Scientist: The starting design is an 84-residue minibinder, and its target is the ferric uptake regulation protein from Muribaculaceae.

Target sequence: MTDDKQKLAAKNMLDTYLKAHRLRRTPERYVVLDKVSEATRPFGVDEIVQAVAEEGFLLSRTTVYSTLALFVKCGIVRMHRFGTSKSAKYERASIADGLIHLICSQCGKVKEVKDPALTASVTNRSYSAFHPAHSCLYVYGTCSTCSRKNRKTRKSEKTTHNTNKKK

Starting binder: SQDRRNLRILLRKLRRKLREERVSRRKQRRAVRKARRRFRRILRALKRGKSYKFRVRFSDGTEVFVMVPLKGFKHVKVFVVRWN

Modelled complex:
Amino acid sequence: MTDDKQKLAAKNMLDTYLKAHRLRRTPERYVVLDKVSEATRPFGVDEIVQAVAEEGFLLSRTTVYSTLALFVKCGIVRMHRFGTSKSAKYERASIADGLIHLICSQCGKVKEVKDPALTASVTNRSYSAFHPAHSCLYVYGTCSTCSRKNRKTRKSEKTTHNTNKKK
Amino acid sequence: SQDRRNLRILLRKLRRKLREERVSRRKQRRAVRKARRRFRRILRALKRGKSYKFRVRFSDGTEVFVMVPLKGFKHVKVFVVRWN
Repeated sequence: MTDDKQKLAAKNMLDTYLKAHRLRRTPERYVVLDKVSEATRPFGVDEIVQAVAEEGFLLSRTTVYSTLALFVKCGIVRMHRFGTSKSAKYERASIADGLIHLICSQCGKVKEVKDPALTASVTNRSYSAFHPAHSCLYVYGTCSTCSRKNRKTRKSEKTTHNTNKKK
Repeated sequence: SQDRRNLRILLRKLRRKLREERVSRRKQRRAVRKARRRFRRILRALKRGKSYKFRVRFSDGTEVFVMVPLKGFKHVKVFVVRWN
């Protein structure tokens, strides 16, 4: 799907949601939507505030936050609370729904793996008394860097403990 | 003059977006007319360090939003929104 088609689809999702819920249209929401539609990686509120400000539009952090919350409700973006992150990250649903997110529980590093077939199979399964709409996959574990640190920390503690005994 | 160049830029971007969105000629003329009426207010806002926004609402629920940022008229955004 081309960028223009993706932007149109996102705009239609927003407009449909606003109409269905009798919400007013504001131009600030479309400014934020343009920036969201350009994003290729997960982003936070401050990144959107900065991107909009670089074009000369000053939107409050609160306005951007409430707009992204609206976009989550519309299905335009997915919100991620990666385990060690202190703030939410957002990702376009068209990207997020096809990814496996590998999250290191120790350092919070996130690696994204494309697997739209697996993600679709999770969403398209039959579930008892349930109609799935979308899914996001998160796999928590330990990255190689943290695994090596754990081995070094164990060796260092064992060495330090033995040294202290000799005192 | 710079004002005349800036007005030309504003109207060109507005017309281009309206044609791209297949807005009727009648709606285009009304939107252009409002942009001309607002032009001096836009200039005043930019001199005061403020962006400027306005909309044109039509009876069929179509709305045209025009936003002029602090960077000036080369970065004008136009949004056309329709209810289904």

How does the binder sit?

Colleague: Every structure and outcome here is computed, and no binding has been measured. The binder lays its strands and loops across the target's helices and loops. Its Phe65, Met67, Phe79 and Val81 cover a largely nonpolar patch formed by target Pro27, Tyr30, Val31 and Phe57. Around that patch, binder Lys53 pairs with target Glu28, binder Glu63 with target Arg25, and binder Lys77 with target Asp34 and Glu55.

Scientist: With this design as the parent sequence, what happens in a candidate carrying the binder mutations Ser51Asn and Met67Phe?

Colleague: Ser51, in a loop, only grazes target Gly56, while Met67, on the second strand, rests against target Pro27, Val31 and Phe57. The pair is predicted to be harmless but brings no gain, so the parent sequence stays. Asn51 brushes target Gly56, Phe57 and Leu58, Phe67 keeps methionine's partners, and binder Lys53 now lies against target Pro27. One hydrophobic side chain seems to stand in for another here.

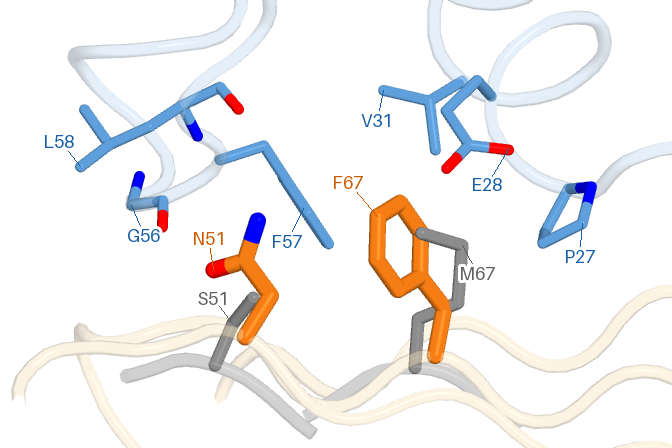
Met67Phe and Ser51Asn are shown with old side chains in gray, new ones in orange, and target residues including Pro27, Val31, Gly56 and Phe57 in blue. Throughout, dashed lines are the polar contacts of just the one model drawn; only those that persist from model to model count as bonds in the text.

Scientist: What about Phe79Lys?

Colleague: Phe79, on the third strand, lies against target Tyr30 and Val31. The mutation is computed to be unfavorable and is dropped. No reliable pose emerges, but the likely cost is replacing a broad nonpolar ring with a charged group that prefers water.

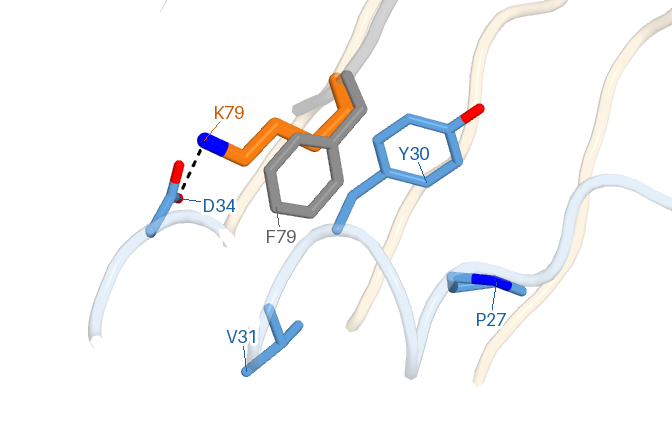
Phe79Lys is shown with target Pro27, Tyr30, Val31 and Asp34.

Scientist: And Val80Tyr together with Arg82Ser?

Colleague: Val80, on the same strand, hydrogen-bonds to target Lys11 through its backbone, and Arg82, in the following loop, has only a glancing contact with target Arg25. This candidate is computed to be neutral, and the parent sequence stands. Tyr80 keeps the backbone bond, Ser82 skims target Asp15 and Arg25, and binder Phe65 gains contact with target Tyr30. Probably neither original side chain contributes much directly.

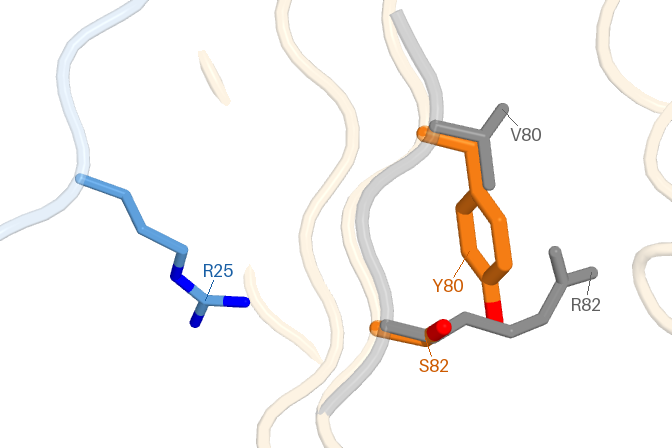
Val80Tyr and Arg82Ser are shown with target Arg25.

Scientist: Suppose Met67Phe is combined with Val80Tyr.

Colleague: Met67 covers target Pro27, Val31 and Phe57, and Val80 has its backbone bond to target Lys11. Together the mutations are predicted to be harmful, and neither is kept. The placement becomes uncertain, so the contacts offer no explanation. Each mutation was tolerated with a different partner, which shows that tolerance need not carry over to a new combination.

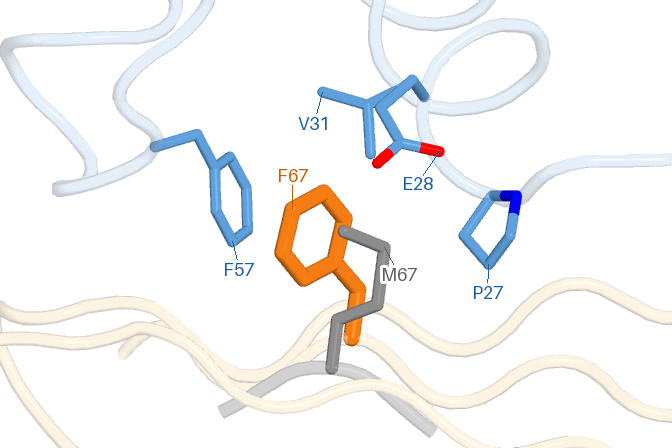
Met67Phe is shown with target Pro27, Glu28, Val31 and Phe57.

Scientist: How do Phe65His and Asn84Ser fare?

Colleague: Phe65, on the second strand, presses against target Arg25 and Pro27. Asn84, the last residue, makes a backbone hydrogen bond to target Lys19. The prediction is that this pair is very harmful, and it is set aside. The binder has no dependable pose. A smaller, more polar ring may cover the proline poorly, though the two mutations cannot be judged separately.

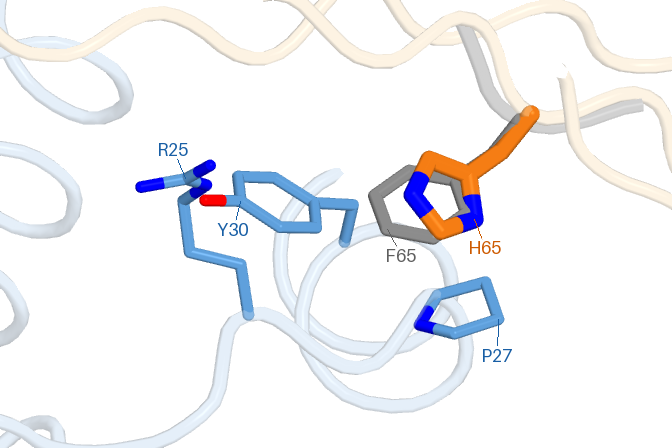
Phe65His is shown with target Arg25, Pro27 and Tyr30.

Scientist: What does Met67Glu with Trp83Leu do?

Colleague: Met67 sits on the nonpolar patch, and Trp83, in the terminal loop, leans on target Leu18, Lys19 and Arg25. The combination is computed to be highly unfavorable and goes no further. Its pose is unresolved. Glutamate would put a charge on a hydrophobic surface, close to the acidic target Glu28, but losing the tryptophan could also contribute.

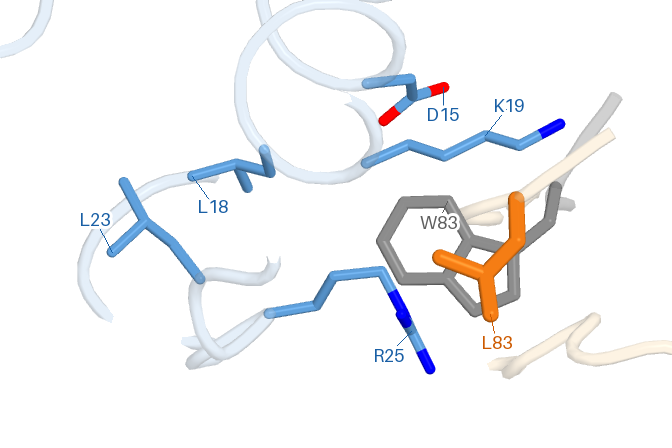
Trp83Leu is shown with target Asp15, Leu18, Lys19, Leu23 and Arg25.

Scientist: And Phe65Tyr alone?

Colleague: That adds a hydroxyl to the ring resting on target Arg25 and Pro27. It is predicted to be strongly harmful, so phenylalanine stays. There is no trustworthy pose to inspect. The hydroxyl may lack room or a hydrogen-bond partner, and a dislike of polar rings here would also fit the histidine candidate.

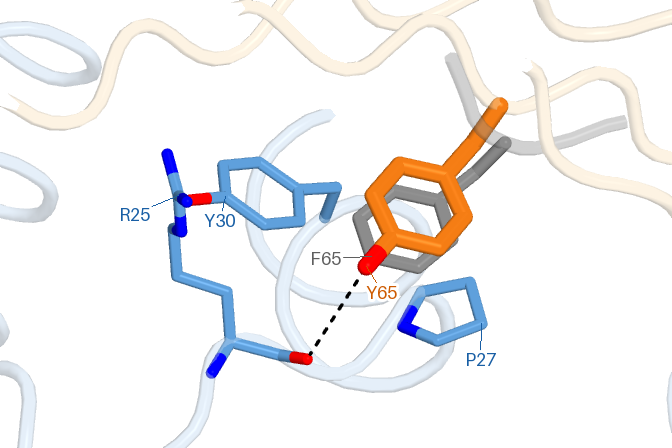
Phe65Tyr is shown with target Arg25, Pro27 and Tyr30.

Scientist: What about Met67Ala?

Colleague: Methionine reaches target Pro27, Val31 and Phe57, and alanine cuts it back to a methyl group. The computed effect is unfavorable, and Met67 is retained. No clear pose forms. Taken with the phenylalanine and glutamate candidates, this suggests the position needs nonpolar bulk, although bulk alone is no guarantee.

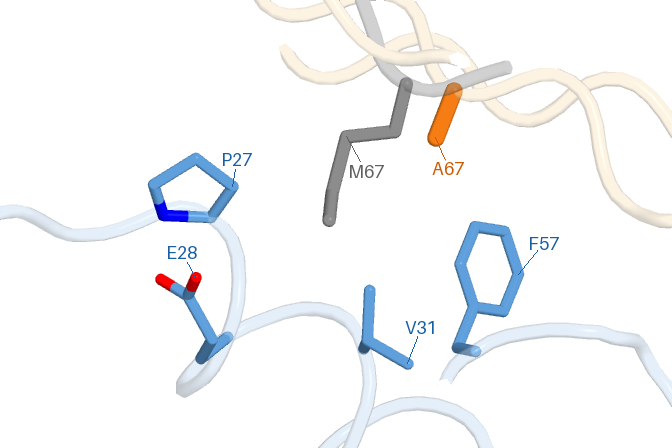
Met67Ala is shown with target Pro27, Glu28, Val31 and Phe57.

Scientist: How does a candidate with Glu20Arg and Trp83Asp compare?

Colleague: Glu20, in the binder's first helix, has no lasting contact with the target, while Trp83 lies along target Leu18, Lys19 and Arg25. This pair is predicted to be very helpful, and the candidate becomes the parent sequence. Asp83 forms a salt bridge with target Arg25 and a backbone hydrogen bond to target Lys19, while binder Val81 loses its backbone bond to that arginine. Arg20 still makes no steady contact. An acid suits this basic corner and is a plausible source of the gain, but neither mutation is tested alone.

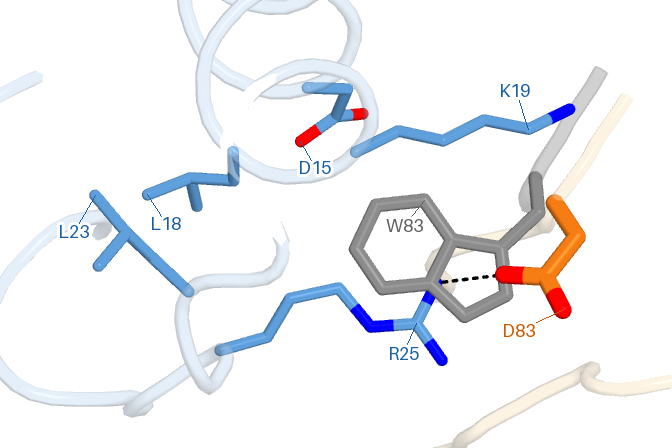
Trp83Asp is shown with target Asp15, Leu18, Lys19, Leu23 and Arg25.

Scientist: On that parent sequence, what does Val80Asp do?

Colleague: Val80's link to the target is the backbone bond to Lys11. Aspartate here is computed to be strongly unfavorable and is rejected. The bond survives, and binder Ser51, Lys53 and Phe65 even gain contact with target Phe57, Pro27 and Tyr30, respectively, so the contacts do not explain the result. One possibility is that aspartate supports a strand less well than valine or tyrosine.

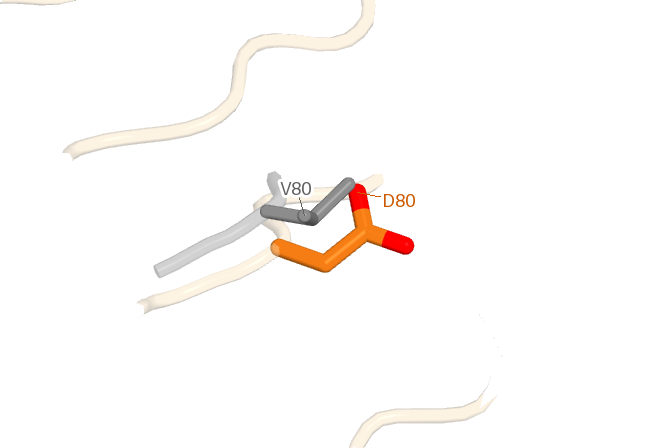
Val80Asp is shown with no target residue near enough to be drawn.

Scientist: And Phe79Asp?

Colleague: The ring being replaced covers target Tyr30 and Val31. This mutation is predicted to be very harmful, so Phe79 remains. No convincing pose is found. Since lysine also fares poorly here, the likely problem is lost nonpolar coverage, whichever charge takes its place.

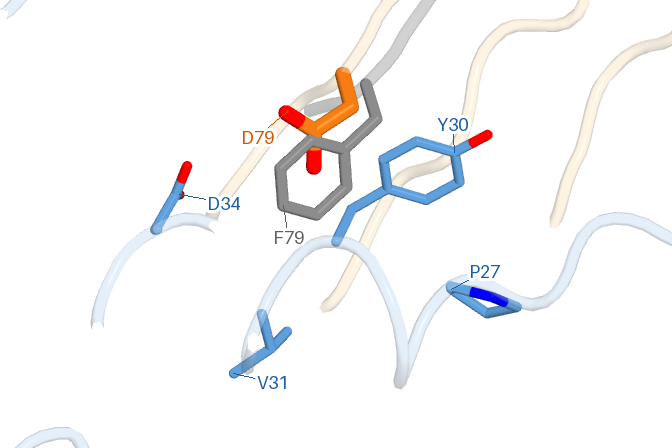
Phe79Asp is shown with target Pro27, Tyr30, Val31 and Asp34.

Scientist: What happens with Pro69Phe?

Colleague: Pro69, in the loop after the second strand, nestles against target Gly56 and Phe57. Phenylalanine is computed to be highly unfavorable and is not carried forward. The pose is uncertain, but the two loops run close together, with binder Leu70 bonded backbone to backbone with target Gly56. A large ring may not fit between them.

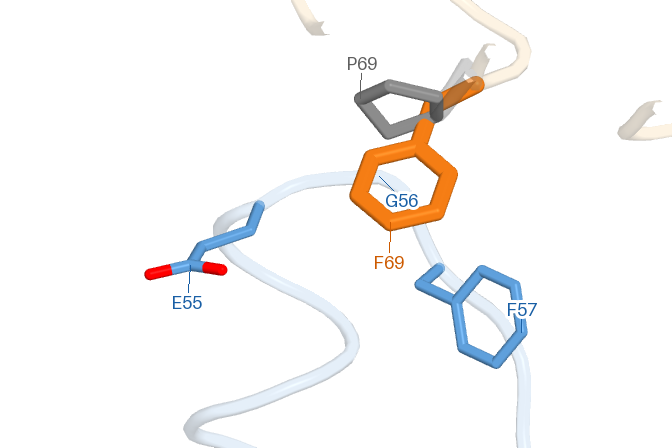
Pro69Phe is shown with target Glu55, Gly56 and Phe57.

Scientist: What about Lys77Tyr?

Colleague: Lys77, on the third strand, forms salt bridges with target Asp34 and Glu55 and lies against target Phe57. The swap is predicted to be severely harmful, and the lysine stays. Tyr77 touches the same residues and hydrogen-bonds to Glu55, but the salt bridges are gone. A neutral ring seems a poor substitute for a positive charge between acids.

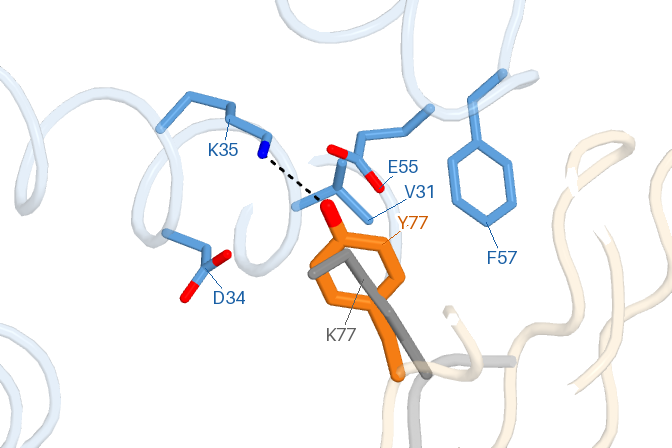
Lys77Tyr is shown with target Val31, Asp34, Lys35, Glu55 and Phe57.

Scientist: And Pro69Ser?

Colleague: Again this replaces the proline beside target Gly56 and Phe57. Serine is predicted to be helpful, and it joins the parent sequence. It keeps those contacts and adds a hydrogen bond to the backbone of target Glu55. It is probably small enough for the gap, and unlike proline it can donate a hydrogen bond.

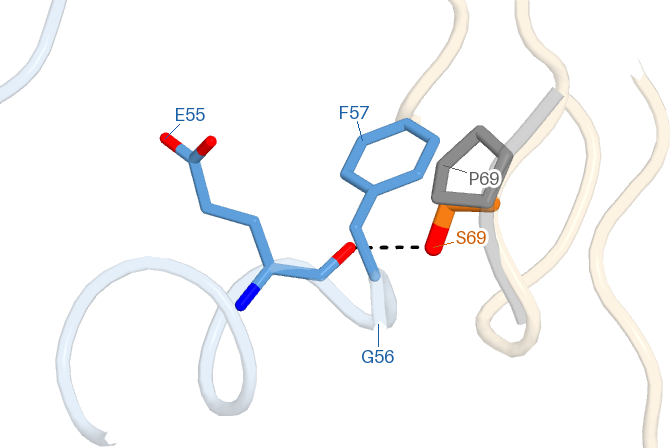
Pro69Ser is shown with target Glu55, Gly56 and Phe57.

Scientist: From there, how do Ser69Gln and Asp83Glu fare?

Colleague: Ser69 bonds to the backbone of target Glu55 and touches Gly56 and Phe57, while Asp83 pairs with target Arg25. Lengthening both side chains is computed to be very unfavorable, so the shorter ones remain. The binder cannot be placed with confidence. Glutamine may crowd the loop, as phenylalanine seems to, or glutamate may misplace the charge; this candidate cannot tell us which.

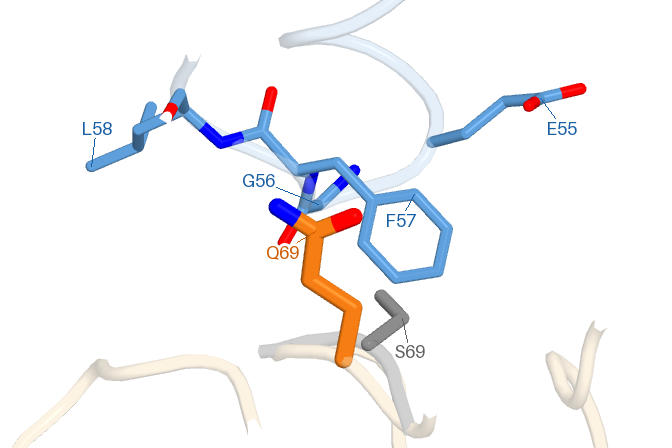
Ser69Gln is shown with target Glu55, Gly56, Phe57 and Leu58, with the variant laid onto the earlier design's pose.

Scientist: What about His75Phe with Lys77Glu?

Colleague: His75, in a loop, makes only light contact with target Glu55 and Phe57, and Lys77 bridges target Asp34 and Glu55. The pair is predicted to be very harmful, leaving the parent sequence unchanged. The binder adopts a different pose, with Phe75 against target Lys11 and Tyr30, and Glu77 paired with target Arg25. Repulsion from the acids at the original site could drive that move, though the mutation at 75 may share the blame.

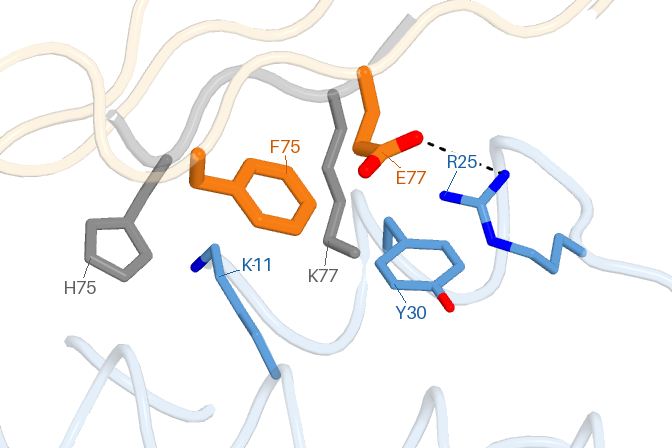
Lys77Glu and His75Phe are shown with target Lys11, Arg25 and Tyr30, with the old binder laid onto the new pose.

Scientist: Which design is best overall?

Colleague: The one carrying Glu20Arg, Pro69Ser and Trp83Asp. It is computed to be far more favorable than the start, and its interface is predicted with confidence.

Final binder: SQDRRNLRILLRKLRRKLRRERVSRRKQRRAVRKARRRFRRILRALKRGKSYKFRVRFSDGTEVFVMVSLKGFKHVKVFVVRDN

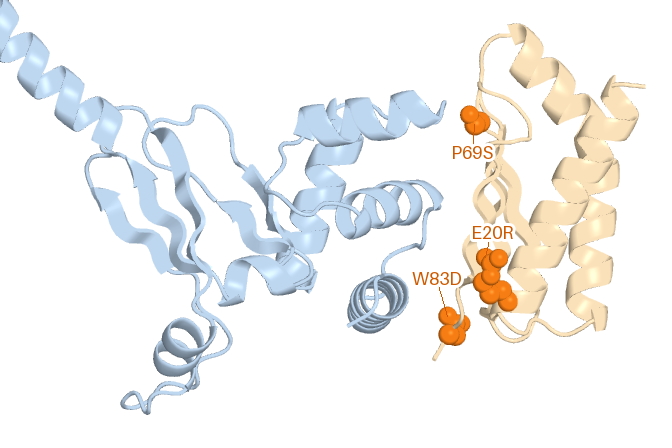
The whole final complex is shown with the target in pale blue, the binder in pale orange, and side chains that differ from the start as orange spheres.

Scientist: So what does this target want from a binder?

Colleague: The predictions favor a nonpolar center: binder Phe65 on target Arg25 and Pro27, a sizable hydrophobic residue such as Met67 on target Pro27, Val31 and Phe57, and Phe79 on target Tyr30 and Val31.

Around it they favor matched charges, above all binder Lys77 between target Asp34 and Glu55. The best design also pairs its Lys53 with target Glu28, and its Glu63 and Asp83 with target Arg25, though Asp83 shows its benefit only alongside Arg20. At binder position 69, a small hydrogen-bond donor such as serine suits the target backbone at Glu55.

On the binder, the predictions argue against polar rings at 65, a tiny or acidic residue at 67, bulk at 69, losing the positive charge at 77, either charge at 79, and aspartate at 80. They also caution against assuming that mutations tolerated in separate candidates can be combined.